Biochemist: A tryptophan stands out on a helical stretch of our target, bacteriochlorophyll 4-vinyl reductase from Gammaproteobacteria.

The target reads: MNAPVASPPPNDGIARIGPNSVLQLVPLMDDVLGKEERDRLMQLSGMNELPADQGMMAETPAAALHQALRANHPVLAPALSNRAGERTADYIIKHRIPTAALRVMRHLPPWLSAPLLASVIEKHAWTFAGSGRFKVLSKSPLVFALYDNPVVRGEHSPEPICDWHSAVFQRLFSVIVDPNLRCVETHCCASGDDSCIFEIR

The starting 80-residue minibinder reads: NEDEDFADFVRRALRSSGGPDGEIELIVSDLQEAAAEAGASLDDMSAYAKDKLANFSPEQREEVRRNPGAFLTEVFAHLF

Modelled complex:
Amino acid sequence: MNAPVASPPPNDGIARIGPNSVLQLVPLMDDVLGKEERDRLMQLSGMNELPADQGMMAETPAAALHQALRANHPVLAPALSNRAGERTADYIIKHRIPTAALRVMRHLPPWLSAPLLASVIEKHAWTFAGSGRFKVLSKSPLVFALYDNPVVRGEHSPEPICDWHSAVFQRLFSVIVDPNLRCVETHCCASGDDSCIFEIR
Amino acid sequence: NEDEDFADFVRRALRSSGGPDGEIELIVSDLQEAAAEAGASLDDMSAYAKDKLANFSPEQREEVRRNPGAFLTEVFAHLF
Repeated sequence: MNAPVASPPPNDGIARIGPNSVLQLVPLMDDVLGKEERDRLMQLSGMNELPADQGMMAETPAAALHQALRANHPVLAPALSNRAGERTADYIIKHRIPTAALRVMRHLPPWLSAPLLASVIEKHAWTFAGSGRFKVLSKSPLVFALYDNPVVRGEHSPEPICDWHSAVFQRLFSVIVDPNLRCVETHCCASGDDSCIFEIR
Repeated sequence: NEDEDFADFVRRALRSSGGPDGEIELIVSDLQEAAAEAGASLDDMSAYAKDKLANFSPEQREEVRRNPGAFLTEVFAHLF
């Protein structure tokens, strides 16, 4: 399968992440918070303009935007981040997964399509992990780990807060494998854990 | 089974697990198309699978025969 996938980042010392972390969040911020507040949060994040929808972007402003949203709008941020994750998954399904590969995965029974999708996600994890490290800890049951997650770096929370990541995983598995699958983040770097842990069940 | 081509291995594994009989040929056709998109063929997938199996212990080969799912996952993921 050869969906066009963003090239691995150049080795110039700048950690990079896929632009969907921003591009799927900003329109929701516009709609819910208004363009003036969205502009303010982008400025706080060091982001003067939207990234291109191809290739990769610098991770620091992308992570900072998510962090600024949570810091400035703690009541709304979970829902906005969740919806952005769903939109990100839908974008991936429509534009990044080759049609034949998607048909294969959707025709397979879940006991095979689930671990296959997990393997594909791990192979392409560099697009969303940035300077962090992503691992599939188990394919049955489905358990993912994201170590040193840049999107929550420096944040402190009694509860897991990786709503964007959880929604991406949940949407991918619920659309491709089984509509009843749900993703729960059970451990989070922001909560003092060694990694963000996602369980899909 | 070294003499079985990969498409036949997939058919047998899906039938033996009680999988979707009516969709087996669709899965094989989709695999051919996915391989072509990757610049490969089902023969290339078969060669990859045979190479992986050659490096397995007898116990590992027996586990693949008894429960082919994890191995199929590895071979399919190589394509994607």

Structural biologist: Every structure and effect on binding here is a computational judgment, not a measurement. Each step changes the reference, our best binder so far. The start has no reliable pose, so its contacts are unknown.

Biochemist: Does L26I+F76Q, in binder helices 2 and 5, damage binding?

Structural biologist: It does; predicted binding suffers. Position 76 turns polar, but no dependable pose emerges to explain the loss.

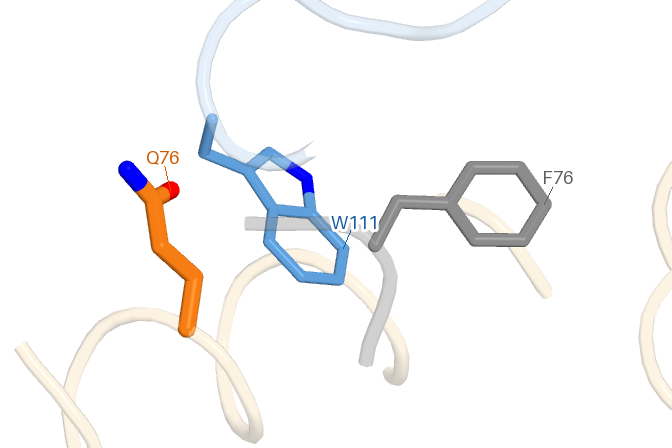
F76Q near target W111, with the old binder overlaid on the new pose, the old side chain gray, the new orange and target residues blue. Dashes in these pictures mark polar contacts in a single prediction; the text follows the consensus of the predictions, so the two can differ.

Biochemist: Does E23H+E33Q, removing two acids from helix 2, help or hurt?

Structural biologist: It hurts in the prediction, and the binder's placement stays uncertain.

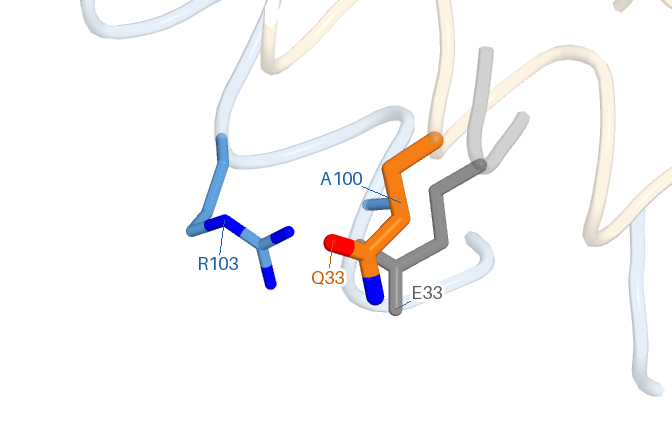
E33Q beside target A100 and R103.

Biochemist: With bulkier side chains in helix 2, D30W+A38R, would binding remain the same?

Structural biologist: No, it is expected to decrease, with no trustworthy contacts to say why.

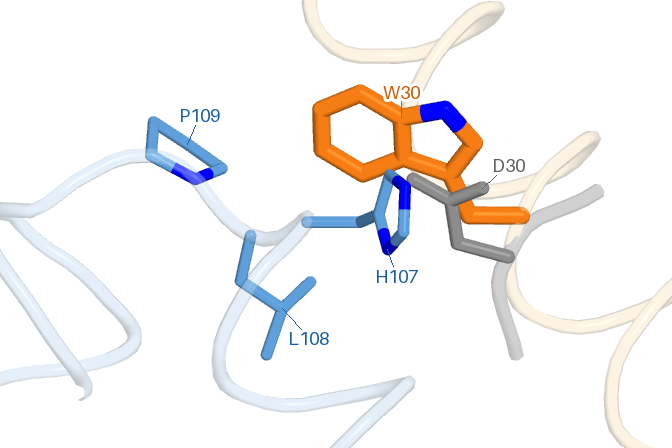
D30W, old binder overlaid, with target H107, L108 and P109.

Biochemist: Does S17I+D30E, adding a hydrophobe to helix 1 and lengthening an acid in helix 2, improve on the reference?

Structural biologist: No, computed binding declines, and the pose remains unresolved.

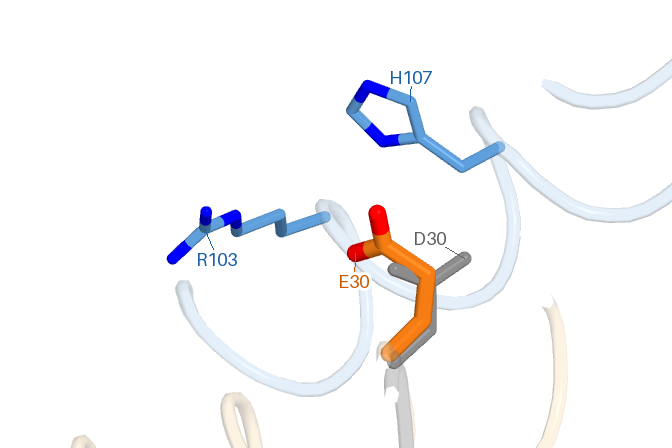
D30E, old binder overlaid, with target R103 and H107.

Biochemist: Assess whether L26Y+A38N, adding polar groups to helix 2, damages binding.

Structural biologist: It does; modelled binding suffers, again without a credible pose.

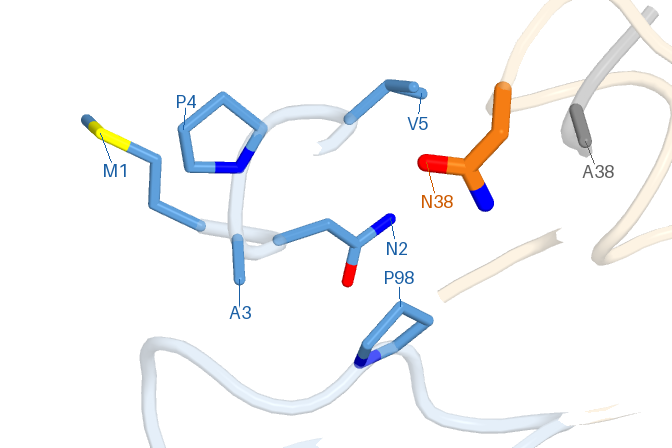
A38N with target M1 through V5 and P98.

Biochemist: Does G39T+A77Y, enlarging small residues in a loop and helix 5, help or hurt?

Structural biologist: It is predicted to hurt. Losing glycine may strain the loop, but the structure is too uncertain to tell.

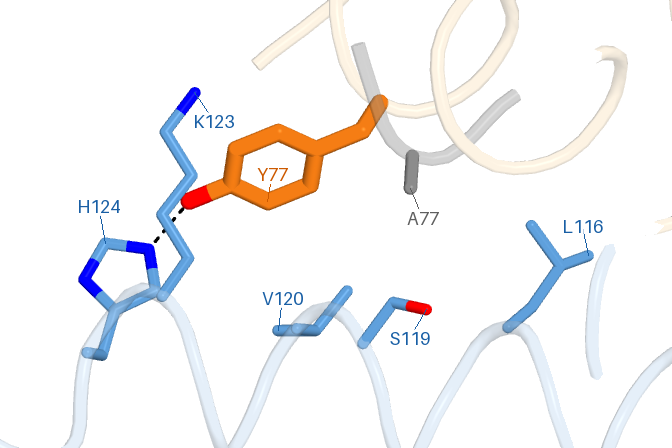
A77Y among target L116, S119, V120, K123 and H124.

Biochemist: If L31R+F80Y, in helix 2 and at the tail, were the only difference, would binding hold?

Structural biologist: No, predicted binding falls, with no settled pose. Charging a hydrophobic position may be costly.

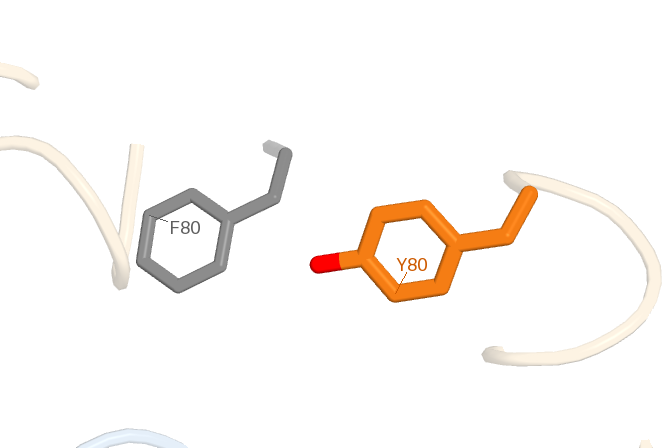
F80Y, old binder overlaid, with no target residue in drawing range.

Biochemist: Is binding better with E37K+L79A, reversing a charge in helix 2 and trimming a leucine in helix 5?

Structural biologist: No, it is computed to decline, with no reliable interface to interpret. The start remains the reference.

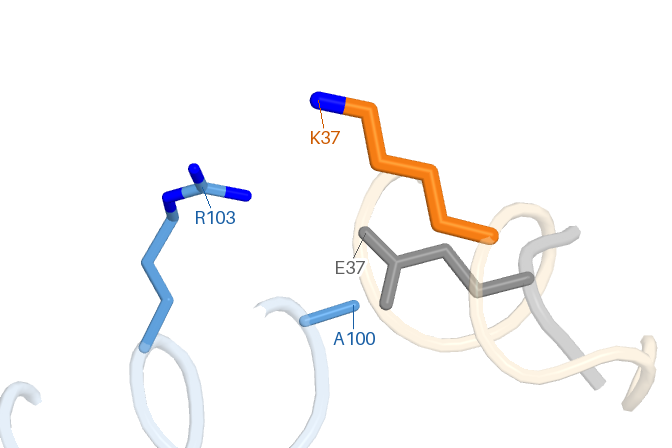
E37K, old binder overlaid, with target A100 and R103.

Biochemist: Does T73V+F76I, both in helix 5, damage binding?

Structural biologist: It doesn't; predicted binding improves greatly, and this becomes the reference. A defined pose appears, with V73 against target L112, P115 and L116, and I76 also against L116. Compact, branched hydrophobes probably suit this nonpolar helix face, though neither change can claim the credit alone.

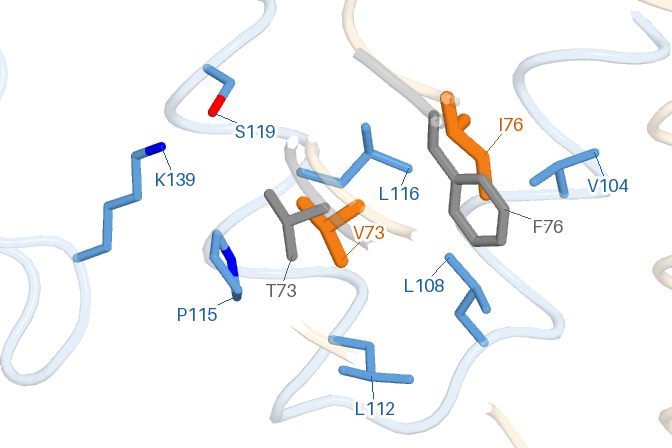
T73V+F76I with target residues including L112, P115 and L116.

Biochemist: A13 in helix 1 and A49 in helix 3 make no consistent target contact. Does A13V+A49M help or hurt?

Structural biologist: It helps greatly in the prediction, and both are carried forward. V13 reaches target W111, while M49 still lacks a regular partner. Binder S17 trades its backbone hydrogen bond to W111 for packing, binder L14 meets target P109, and binder E37 replaces E33 against target A100. Valine plausibly covers the tryptophan ring better, but methionine could contribute indirectly.

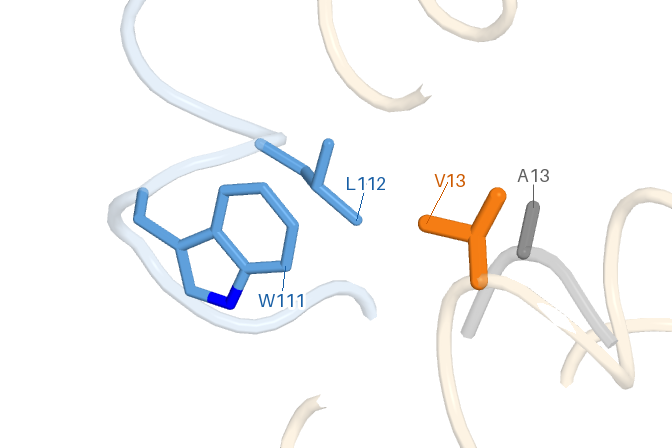
A13V beside target W111 and L112.

Biochemist: Binder S17 rests on target W111. Binder F80 touches target A101, V104, L116 and V120, with a backbone hydrogen bond to H124. Would S17M+F80A leave binding the same?

Structural biologist: No, it is expected to drop sharply. M17 still meets W111, but A80 keeps only V120, adding a backbone hydrogen bond to target K123. The pose shifts, and binder V13, D30 and E37 lose their packing on target W111, V104 and A100, respectively. Removing the ring probably leaves a hydrophobic patch uncovered, though M17 may share the blame.

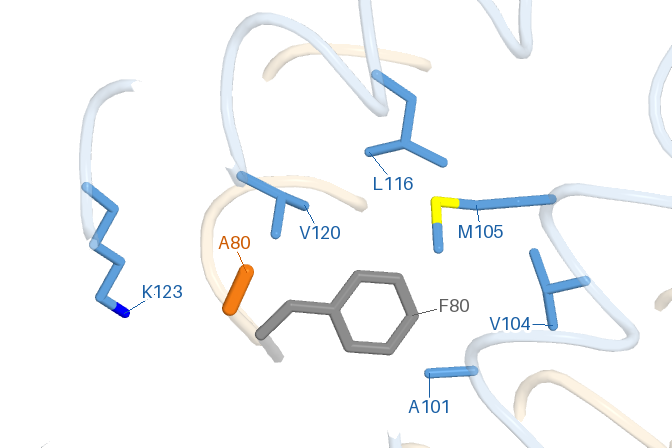
F80A with target A101, V104, L116, V120 and K123.

Biochemist: Binder E33 forms a salt bridge with target R103, and V73 lies against target L112, P115 and L116. Does E33D+V73F improve on the reference?

Structural biologist: No, modelled binding declines. D33 keeps the bridge, but F73 loses L112, and binder S17 leaves target W111. Binder E37 and F80 gain some contacts, although F80 loses its bond to target H124. The ring may fit position 73 less neatly than valine.

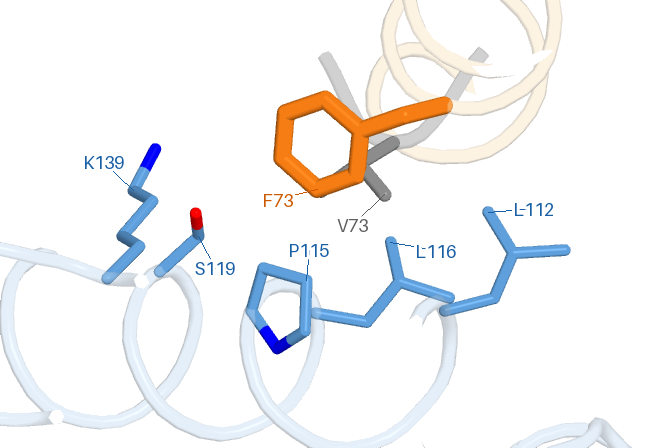
V73F with target residues including L112, P115 and L116.

Biochemist: Binder L14 sits on target P109, while A77 grazes target L116, S119 and K123. Assess whether L14Y+A77D damages binding.

Structural biologist: It does; predicted binding suffers badly. Y14 retains P109, and D77 presses on L116, hydrogen-bonds to S119 and forms a salt bridge and backbone hydrogen bond with K123. Yet binder V13, I27 and D30 lose target W111, L108 and V104, respectively, with D30 gaining target H107. The new polar bonds apparently cannot repay the lost packing.

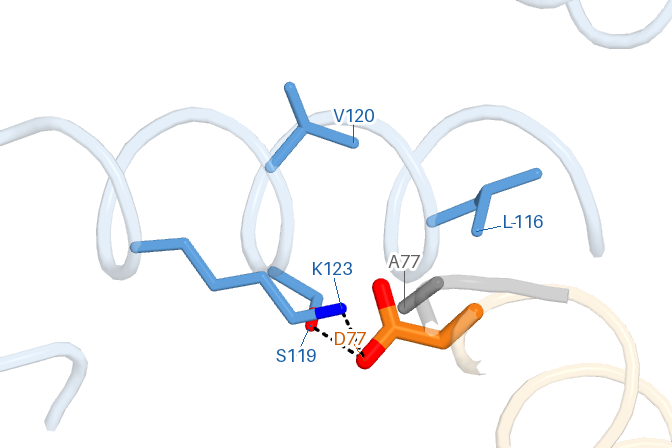
A77D among target L116, S119, V120 and K123.

Biochemist: Binder E33 pairs with target R103, and L72 in helix 5 just brushes target L112. Does E33I+L72E help or hurt?

Structural biologist: It hurts predicted binding severely, and the pose becomes unreliable. Isoleucine cannot form the salt bridge, and glutamate may disturb nonpolar packing around helix 5; either could be responsible.

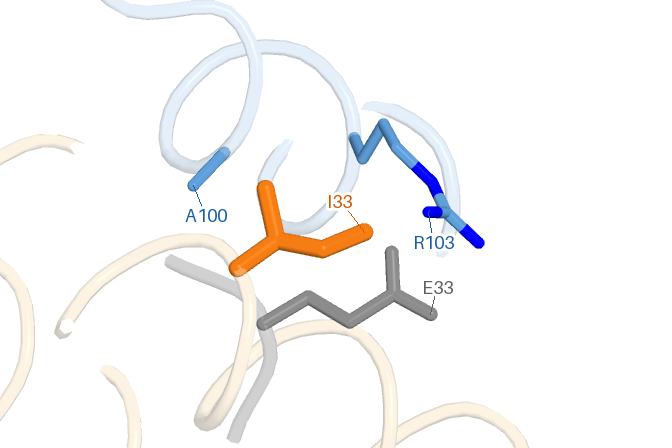
E33I beside target A100 and R103.

Biochemist: Binder E37 leans on target A100, and F80 spans target A101, V104, L116 and V120. Would binding stay level with E37Y+F80V?

Structural biologist: No, it is computed to decrease. Y37 lies against target P98 instead, and V80 reaches only A101. Like alanine, valine seems too small to replace the ring, although the paired change clouds that reading.

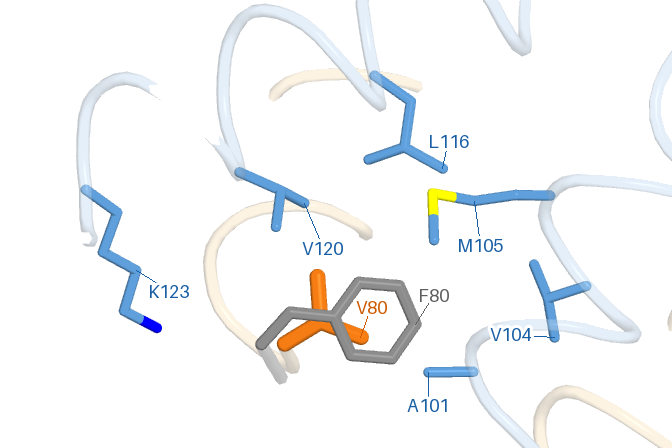
F80V with target residues including A101, V104, L116 and V120.

Biochemist: L26 in helix 2 and L79 in helix 5 have no persistent target contact. Does L26K+L79F bind better than the reference?

Structural biologist: Yes, predicted binding improves, and both changes stay. K26 has no steady partner, and F79 only skims target K123. Binder L14, A34 and E37 gain packing on target L108, A101 and P98, respectively, while binder D30 loses target V104. The changed residues' own contacts don't explain the gain, so it may be indirect.

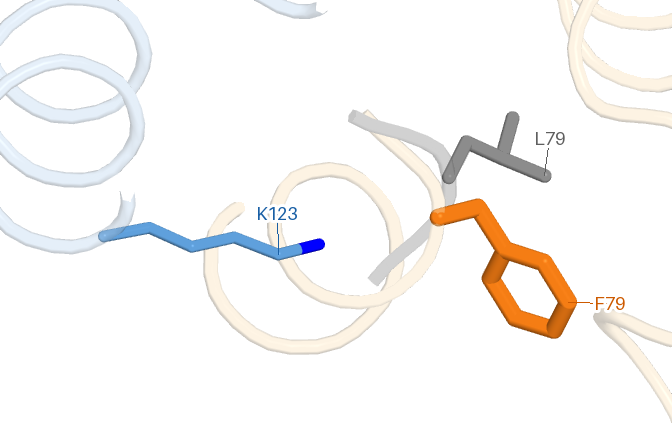
L79F beside target K123.

Biochemist: Which design ranks highest overall?

Structural biologist: The one carrying A13V+L26K+A49M+T73V+F76I+L79F, which has a confident interface and is predicted to bind far better than the start.

It reads: NEDEDFADFVRRVLRSSGGPDGEIEKIVSDLQEAAAEAGASLDDMSAYMKDKLANFSPEQREEVRRNPGAFLVEVIAHFF

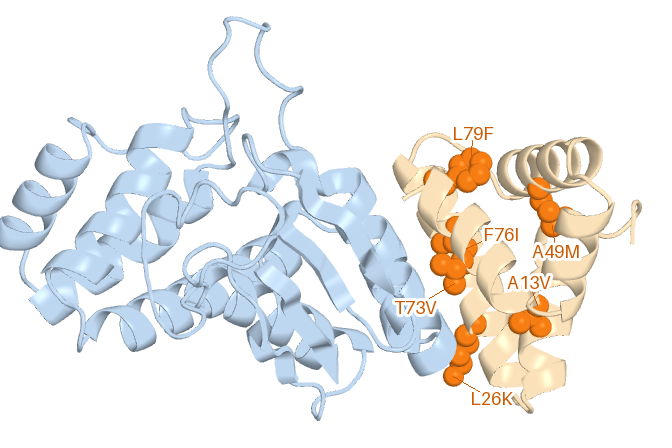
The whole final complex, target pale blue and binder pale orange, with side chains that differ from the start as orange spheres.

Biochemist: What does this target want from a binder?

Structural biologist: The predictions favor well-fitted hydrophobic coverage. Compact V73 and I76 cover the patch around target L116, and aromatic F80 spans target A101, V104 and V120. Small V13 and S17 meet target W111, while aliphatic L14, I27 and L31 cover target P109, L108 and V104.

Acids on helix 2 supply the polar edge: D30 and E33 pair with target R103, and E37 hydrogen-bonds to the target backbone from T99 to A101.

Since changes come in pairs, individual preferences remain inferences. Still, the predictions argue against shrinking position 80, putting a ring at 73, charging 72, removing the acid at 33, or gaining polar bonds at the cost of hydrophobic packing.